Substitutions in a minibinder against L-rhamnose mutarotase

The target is L-rhamnose mutarotase from Micrococcus, possibly a single domain of it: MRIEMERFRVRAGKEARAREWIAFLRENPETFRETLEPERMYVETIFSETVGDALYLWWYTLQGEDGAELSDSTHWLDERHAAYWRECIDPDEPSLLLTPEVHMSPERVEDAMRPLGE

The starting design is a 72-residue minibinder: MFFSFDSLVNVAKRIVELDEKGELTKKDIKKYKRHLVFSKIFAMYYLNDPESSEKTKKDALLLKEVAEKFLQ

Predicted complex (target, then binder):
């Protein structure tokens, strides 16, 4: 199991577009869900925070390390993800990745994730 | 569906490093196939963006070159 919590800076002036991106994901849950299994993504959660005038997005992910290998085909949402990422995320500000210290779930939740590597 | 630009650049640099050492395997390429697909997509968007910094353009070009070399 790979557990990640990573922060990215939204480009100044792109805050409304970033909110549209998040709203799009919220409004299309079935489509969003379709992208998870090819990546062995058990949980993908996006948080936001504002520090001063800066908007940040945090990605919290729980992902299987054995990930299924995919063909070179892409889901249309994957291309839209890249487009939003390019428009909204500042590539010149380094991300901030947290170190996971303690992670715990009830056994019935862990069993549903069926991890192969950890 | 989560791929960051930074993570794609790091993988591309790792692939180049392994290739230069003669240590890049077919298993490595298969492992990174989805990263390579996304690398090509991200590179297209950043290279076509006139606001991309010189650093971002260099990284995007690396993504394009690595993806084109190792995607078959």

Every structure and effect on binding described here comes from computation, not experiment.

There is reason to expect that D6->K + K30->E makes binding weaker. In the starting binder, D6 in helix 1 grazes target P91 and S95, and K30 in helix 2 rests against target E69. The variant cannot be placed reliably and is dropped. Repulsion between E30 and target E69 is plausible, but either charge reversal could be responsible.

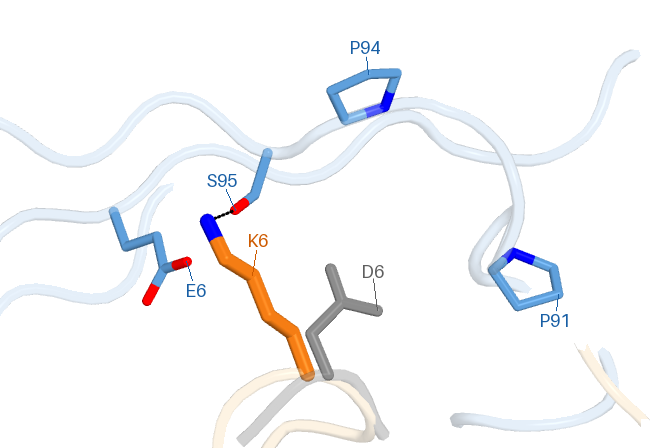
D6->K, with the old side chain in gray, the new one in orange, and target E6, P91, P94 and S95 in blue. Only one of the repeated predictions is pictured each time, with dashes for its possible hydrogen bonds; only those that persist from model to model count as bonds in the text.

Following Y45->F in helix 2, the target is predicted to be bound about as well as by the running best, still the starting design. Both rings lie against target A82, A83 and R86, so the tyrosine hydroxyl appears to add little. The substitution is not kept.

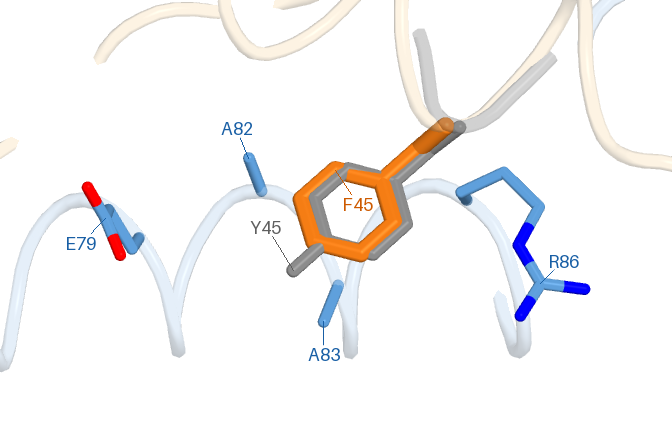
Y45->F beside target E79, A82, A83 and R86.

Variant K31->F + L36->K is modelled as roughly equivalent to the running best and is set aside. Neither helix 2 position holds a steady contact beforehand. F31 now meets target E65 and K36 forms a salt bridge with target D72, yet these additions bring no evident benefit.

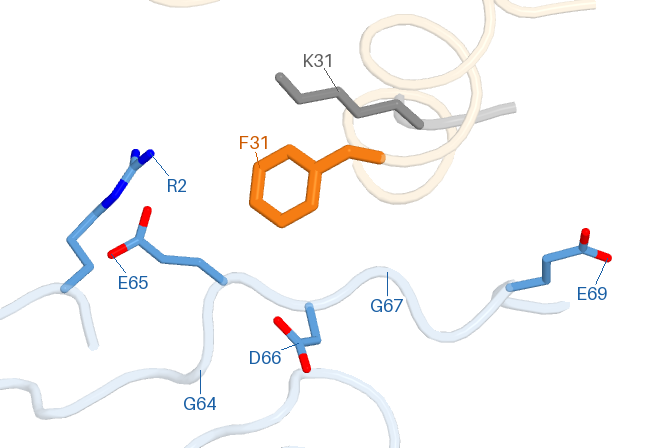
K31->F near target E65, D66 and E69.

The K30->H change seems to do little to predicted binding and is not adopted. Lysine lies against target E69, whereas the shorter histidine hardly reaches it, suggesting that this contact is dispensable.

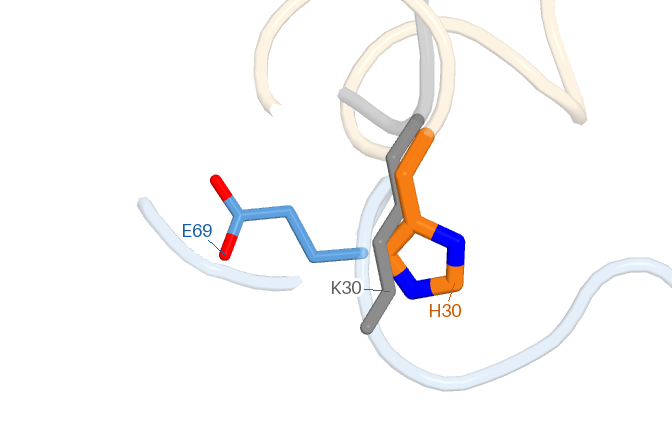
K30->H beside target E69.

It seems from the prediction that the F42->M + Q72->L variant binds less strongly than the running best, which stays unchanged. F42 in helix 2 sits against target A82 and W85, while the binder's C-terminal Q72 has no steady partner. No reliable complex emerges. Loss of the aromatic ring beside the tryptophan is the likelier cause, although it is not isolated.

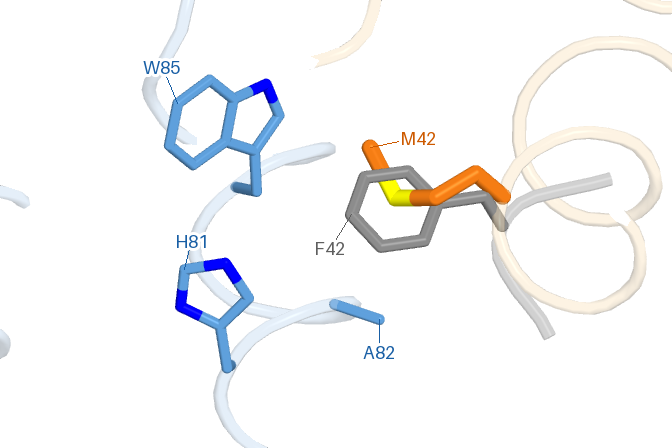
F42->M with target H81, A82 and W85.

Per the model, R34->T probably leaves affinity about the same, and it is not retained. R34 in helix 2 forms salt bridges with target E39 and D78 and touches target L70. Threonine keeps only the L70 contact, while binder D6 gains a hydrogen bond to target S95. Either the bridges contribute little overall or the new bond offsets their loss.

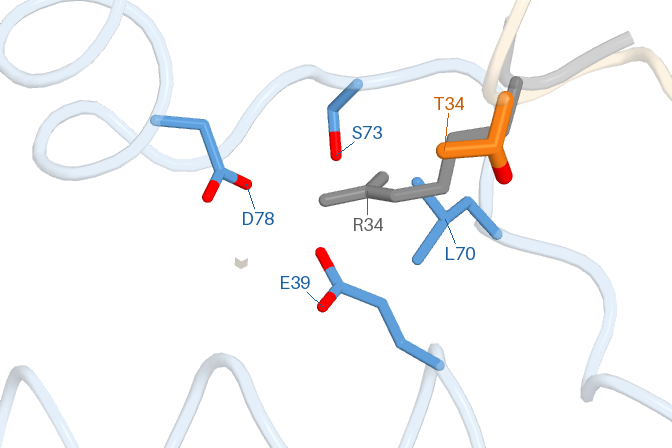
R34->T with target E39, L70, S73 and D78.

There is reason to expect that F2->H + S53->N weakens binding, so the design is discarded. F2, in the binder's N-terminal loop, nestles among target F8, W59, T61 and W85, with its backbone hydrogen bonded to target E39. Binder loop residue S53 hydrogen bonds to target D92. The variant's placement is uncertain. Polar histidine may suit the aromatic pocket poorly, though the substitution at S53 could also contribute.

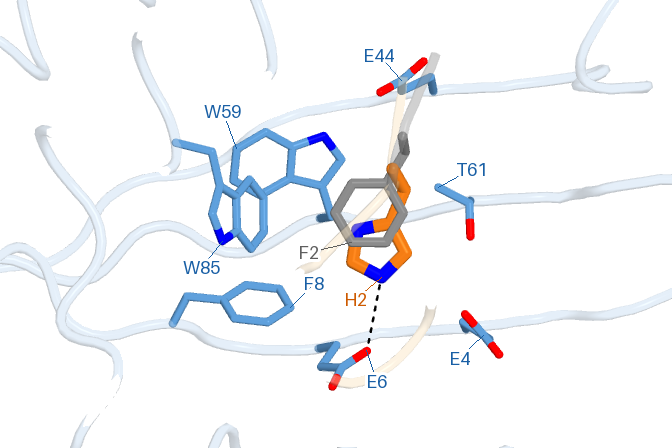
F2->H among target F8, E44, W59, T61 and W85.

Following R34->N + Y46->F, the target is predicted to be bound less well than by the running best, and neither substitution is kept. In helix 2, R34 pairs with target E39 and D78, and Y46 lies against target R86 and P91. The variant yields no dependable structure. Since threonine is tolerated at position 34, lost salt bridges alone are an unlikely explanation. Asparagine's low helix propensity or the missing hydroxyl at 46 may matter.

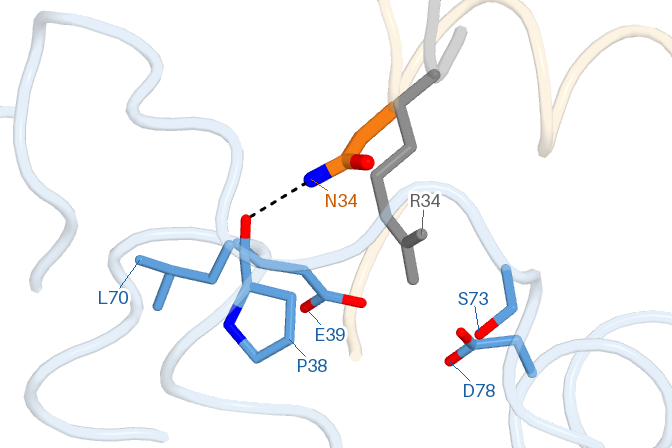
R34->N near target P38, E39, L70, S73 and D78.

Variant F3->V + F42->Q is modelled as a compromised binder and is rejected. F3 in the N-terminal loop hydrogen bonds to target H81 through its backbone, which valine could in principle also do, whereas F42 contacts target A82 and W85. The new contacts cannot be assigned with confidence. This second setback involving F42 suggests that the nonpolar patch prefers a ring, but again another substitution accompanies it.

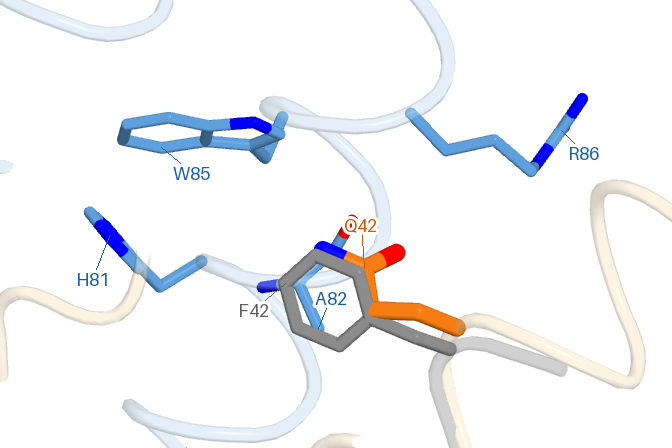
F42->Q with target H81, A82, W85 and R86.

The Y45->E change seems to help predicted binding, and this design becomes the running best. Glutamate preserves the contacts with target A82, A83 and R86 and adds a salt bridge to R86, which neither tyrosine nor phenylalanine can form. That pairing apparently outweighs three contacts lost elsewhere, those of binder K30, Y46 and S53 with target E69, P91 and D92, respectively.

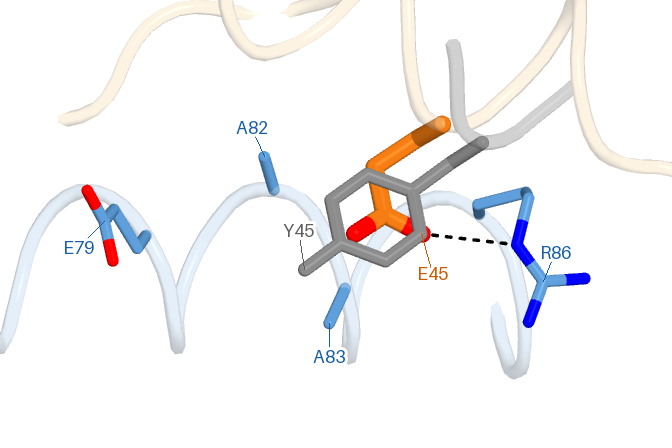
Y45->E beside target E79, A82, A83 and R86.

It seems from the model that the R34->A + E45->V variant binds far less strongly than the running best, so it is dropped. Beforehand, binder R34 bridges to target E39 and D78, touches P38 and hydrogen bonds to the S73 backbone, while binder E45 pairs with target R86. The variant has no trustworthy placement. Neither small nonpolar replacement can form a salt bridge, which may explain the decline, though their shares cannot be separated.

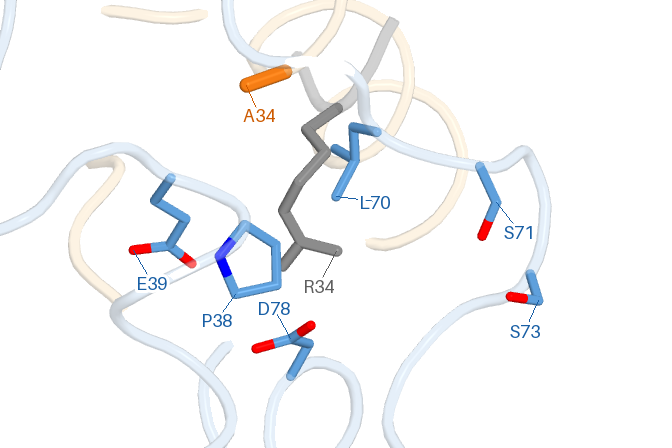
R34->A near target P38, E39, S73 and D78.

Per the model, K33->R + T56->V probably boosts affinity, and both substitutions are carried forward. In helix 2, R33 retains the lysine's salt bridge to target D72, though not its close packing there. In helix 3, T56 has no steady partner in the running best, whereas V56 settles against target P91, and binder Y46 regains that proline too. A better nonpolar fit around P91 is a reasonable explanation, but neither substitution is tested alone.

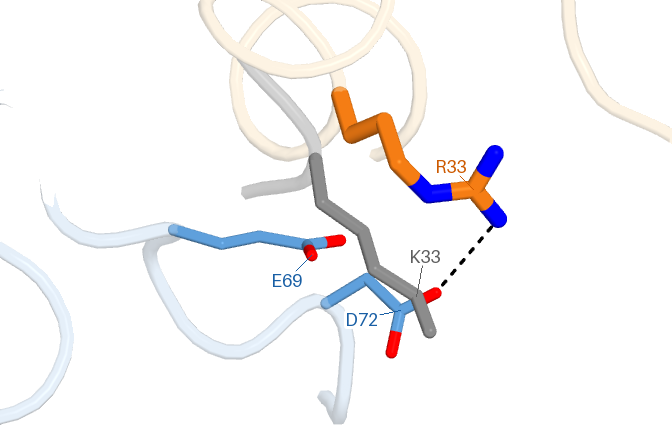
K33->R with target E69 and D72.

There is reason to expect that M1->T + R34->Q makes binding weaker, and the pair is not kept. The binder's N-terminal methionine lies among target F32, T35, L77 and H81. Threonine makes hydrogen bonds to target T35, E39, E44 and D78 but no longer reaches F32 or L77. Q34 still touches target E39, without the arginine's salt bridge or its bonds to the S71 and S73 backbones, and binder Y46 loses target P91. The added polar contacts apparently do not repay these combined losses.

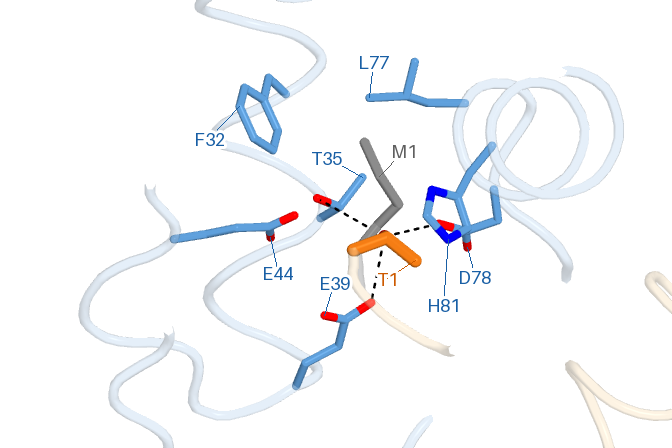
M1->T among target F32, T35, E39, L77, D78 and H81.

Following E45->Y, the target is predicted to be bound far less well than by the running best, so glutamate stays. The restored tyrosine still lies against target A82, A83 and R86, but the salt bridge disappears. This single reversion supports charge pairing with R86 as the source of glutamate's advantage.

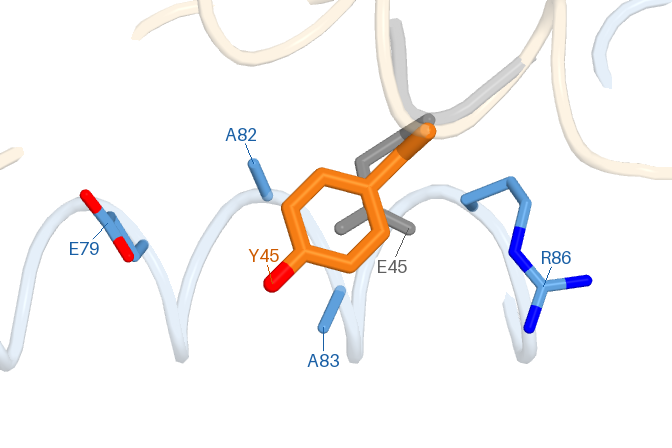
E45->Y beside target E79, A82, A83 and R86.

Variant M1->R is modelled as a severely compromised binder and is rejected. Arginine forms salt bridges with target E39 and E44 but leaves F32, L77 and H81, and the binder shifts on the target. Binder F2 loses target F8 and its backbone bond to E39, and binder F3 loses its bond to target H81. New contacts of binder F2, F5 and D6 with target H81, P91 and P94, respectively, do not compensate. The charge appears to draw the N-terminal loop out of its nonpolar seat.

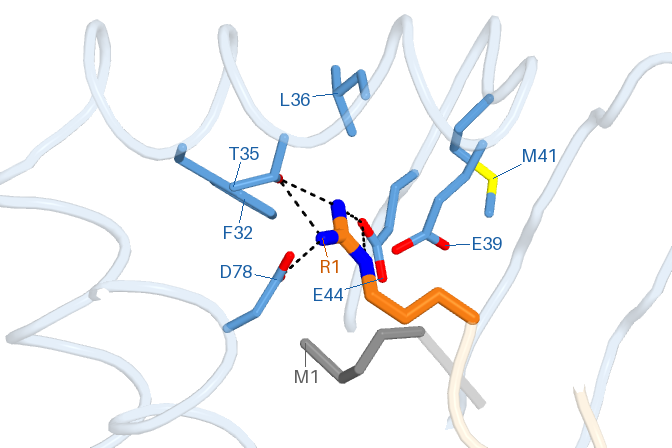
M1->R, with the old binder laid onto the new pose, near target F32, T35, E39 and E44.

The K30->H change, now made in the current running best, seems to do nothing appreciable to predicted binding and is left out. Histidine here keeps the lysine's contact with target E69, and binder M1 gains one with target D78. The position appears to accept either side chain.

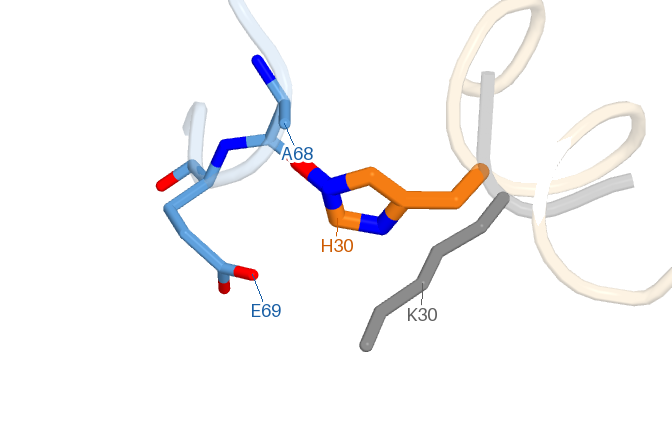
K30->H beside target A68 and E69.

It seems from the computation that the F2->E + E45->Y variant binds far less strongly than the running best, and it is discarded. E2 abandons target F8, W59 and W85 and only brushes E39, M41 and Q63. Y45 touches just target R86, with no salt bridge. Binder M1 and I41 also lose target T35 and E79, respectively, while binder F5 gains target P91. A carboxylate probably suits the aromatic pocket poorly, but E45->Y alone causes a large decline, so the cost of F2->E is unknown.

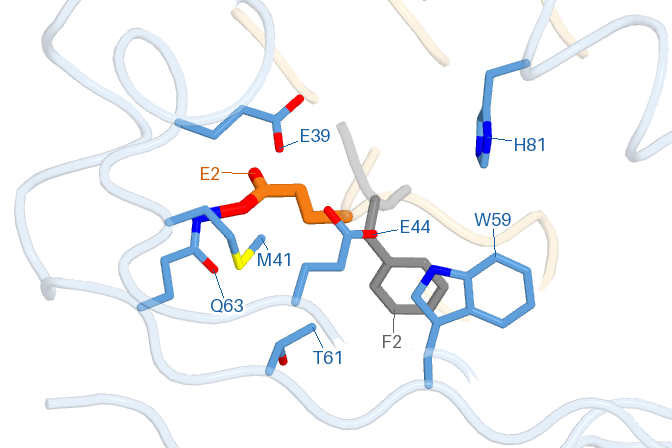
F2->E near target E39, M41, W59, T61 and Q63.

Per the model, F3->I + V37->I probably raises affinity, and both substitutions are kept. I3 preserves the backbone bond to target H81 but gives up the phenylalanine's contact with target E39. In helix 2, V37 only skims target D72 and T74, whereas the larger I37 rests against D72. Binder F2 now contacts target E44 and moves its backbone bond there from E39, while binder D6 approaches the like-charged target E6. The gain could reflect a resettled loop, fuller packing at 37, or both.

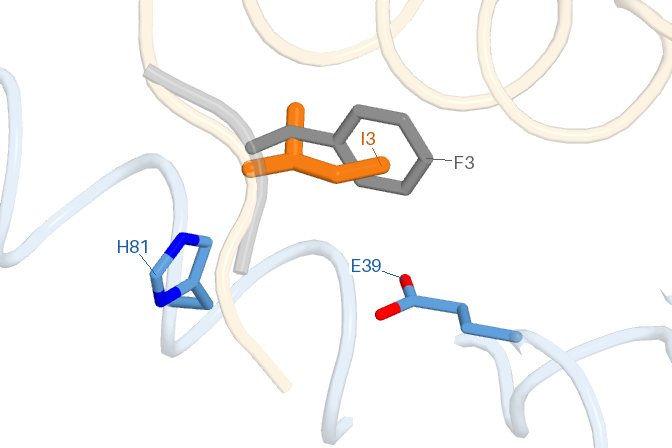
F3->I with target E39 and H81.

The best design overall carries F3->I + K33->R + V37->I + Y45->E + T56->V. It has a confidently modelled interface and is predicted to bind far better than the start. Its sequence is: MFISFDSLVNVAKRIVELDEKGELTKKDIKKYRRHLIFSKIFAMEYLNDPESSEKVKKDALLLKEVAEKFLQ

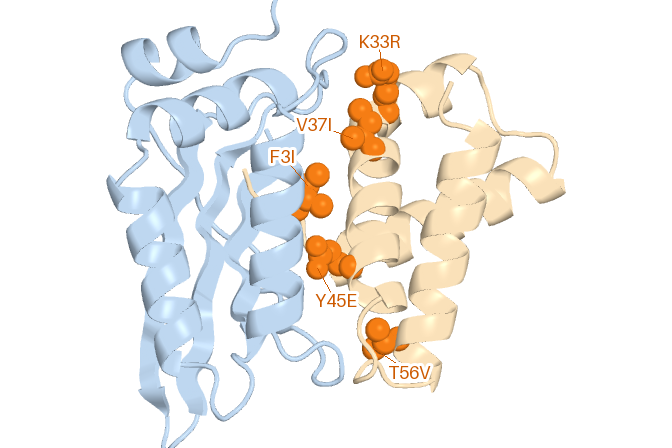
The final complex, with the target in pale blue, the binder in pale orange and the side chains that differ from the start as orange spheres.

The predictions favor a binder that anchors its N-terminal loop with nonpolar side chains: methionine at 1 against target T35 and H81, and phenylalanine at 2 among target F8, W59 and W85, with position 3 contributing a backbone bond. Along helix 2, the clearest preference is glutamate at 45, paired with target R86. Evidence from paired substitutions also favors phenylalanine at 42 beside target W85, arginine at 33 and isoleucine at 37 near target D72, and valine at 56 alongside Y46 on target P91. Positions 30, 31, 34 and 36 tolerate some change without predicted gain. The predictions argue against arginine at 1, against giving up the negative charge at 45 and, less certainly, against polar residues at 1, 2 or 42. Extra salt bridges appear not to help when they displace nonpolar anchoring.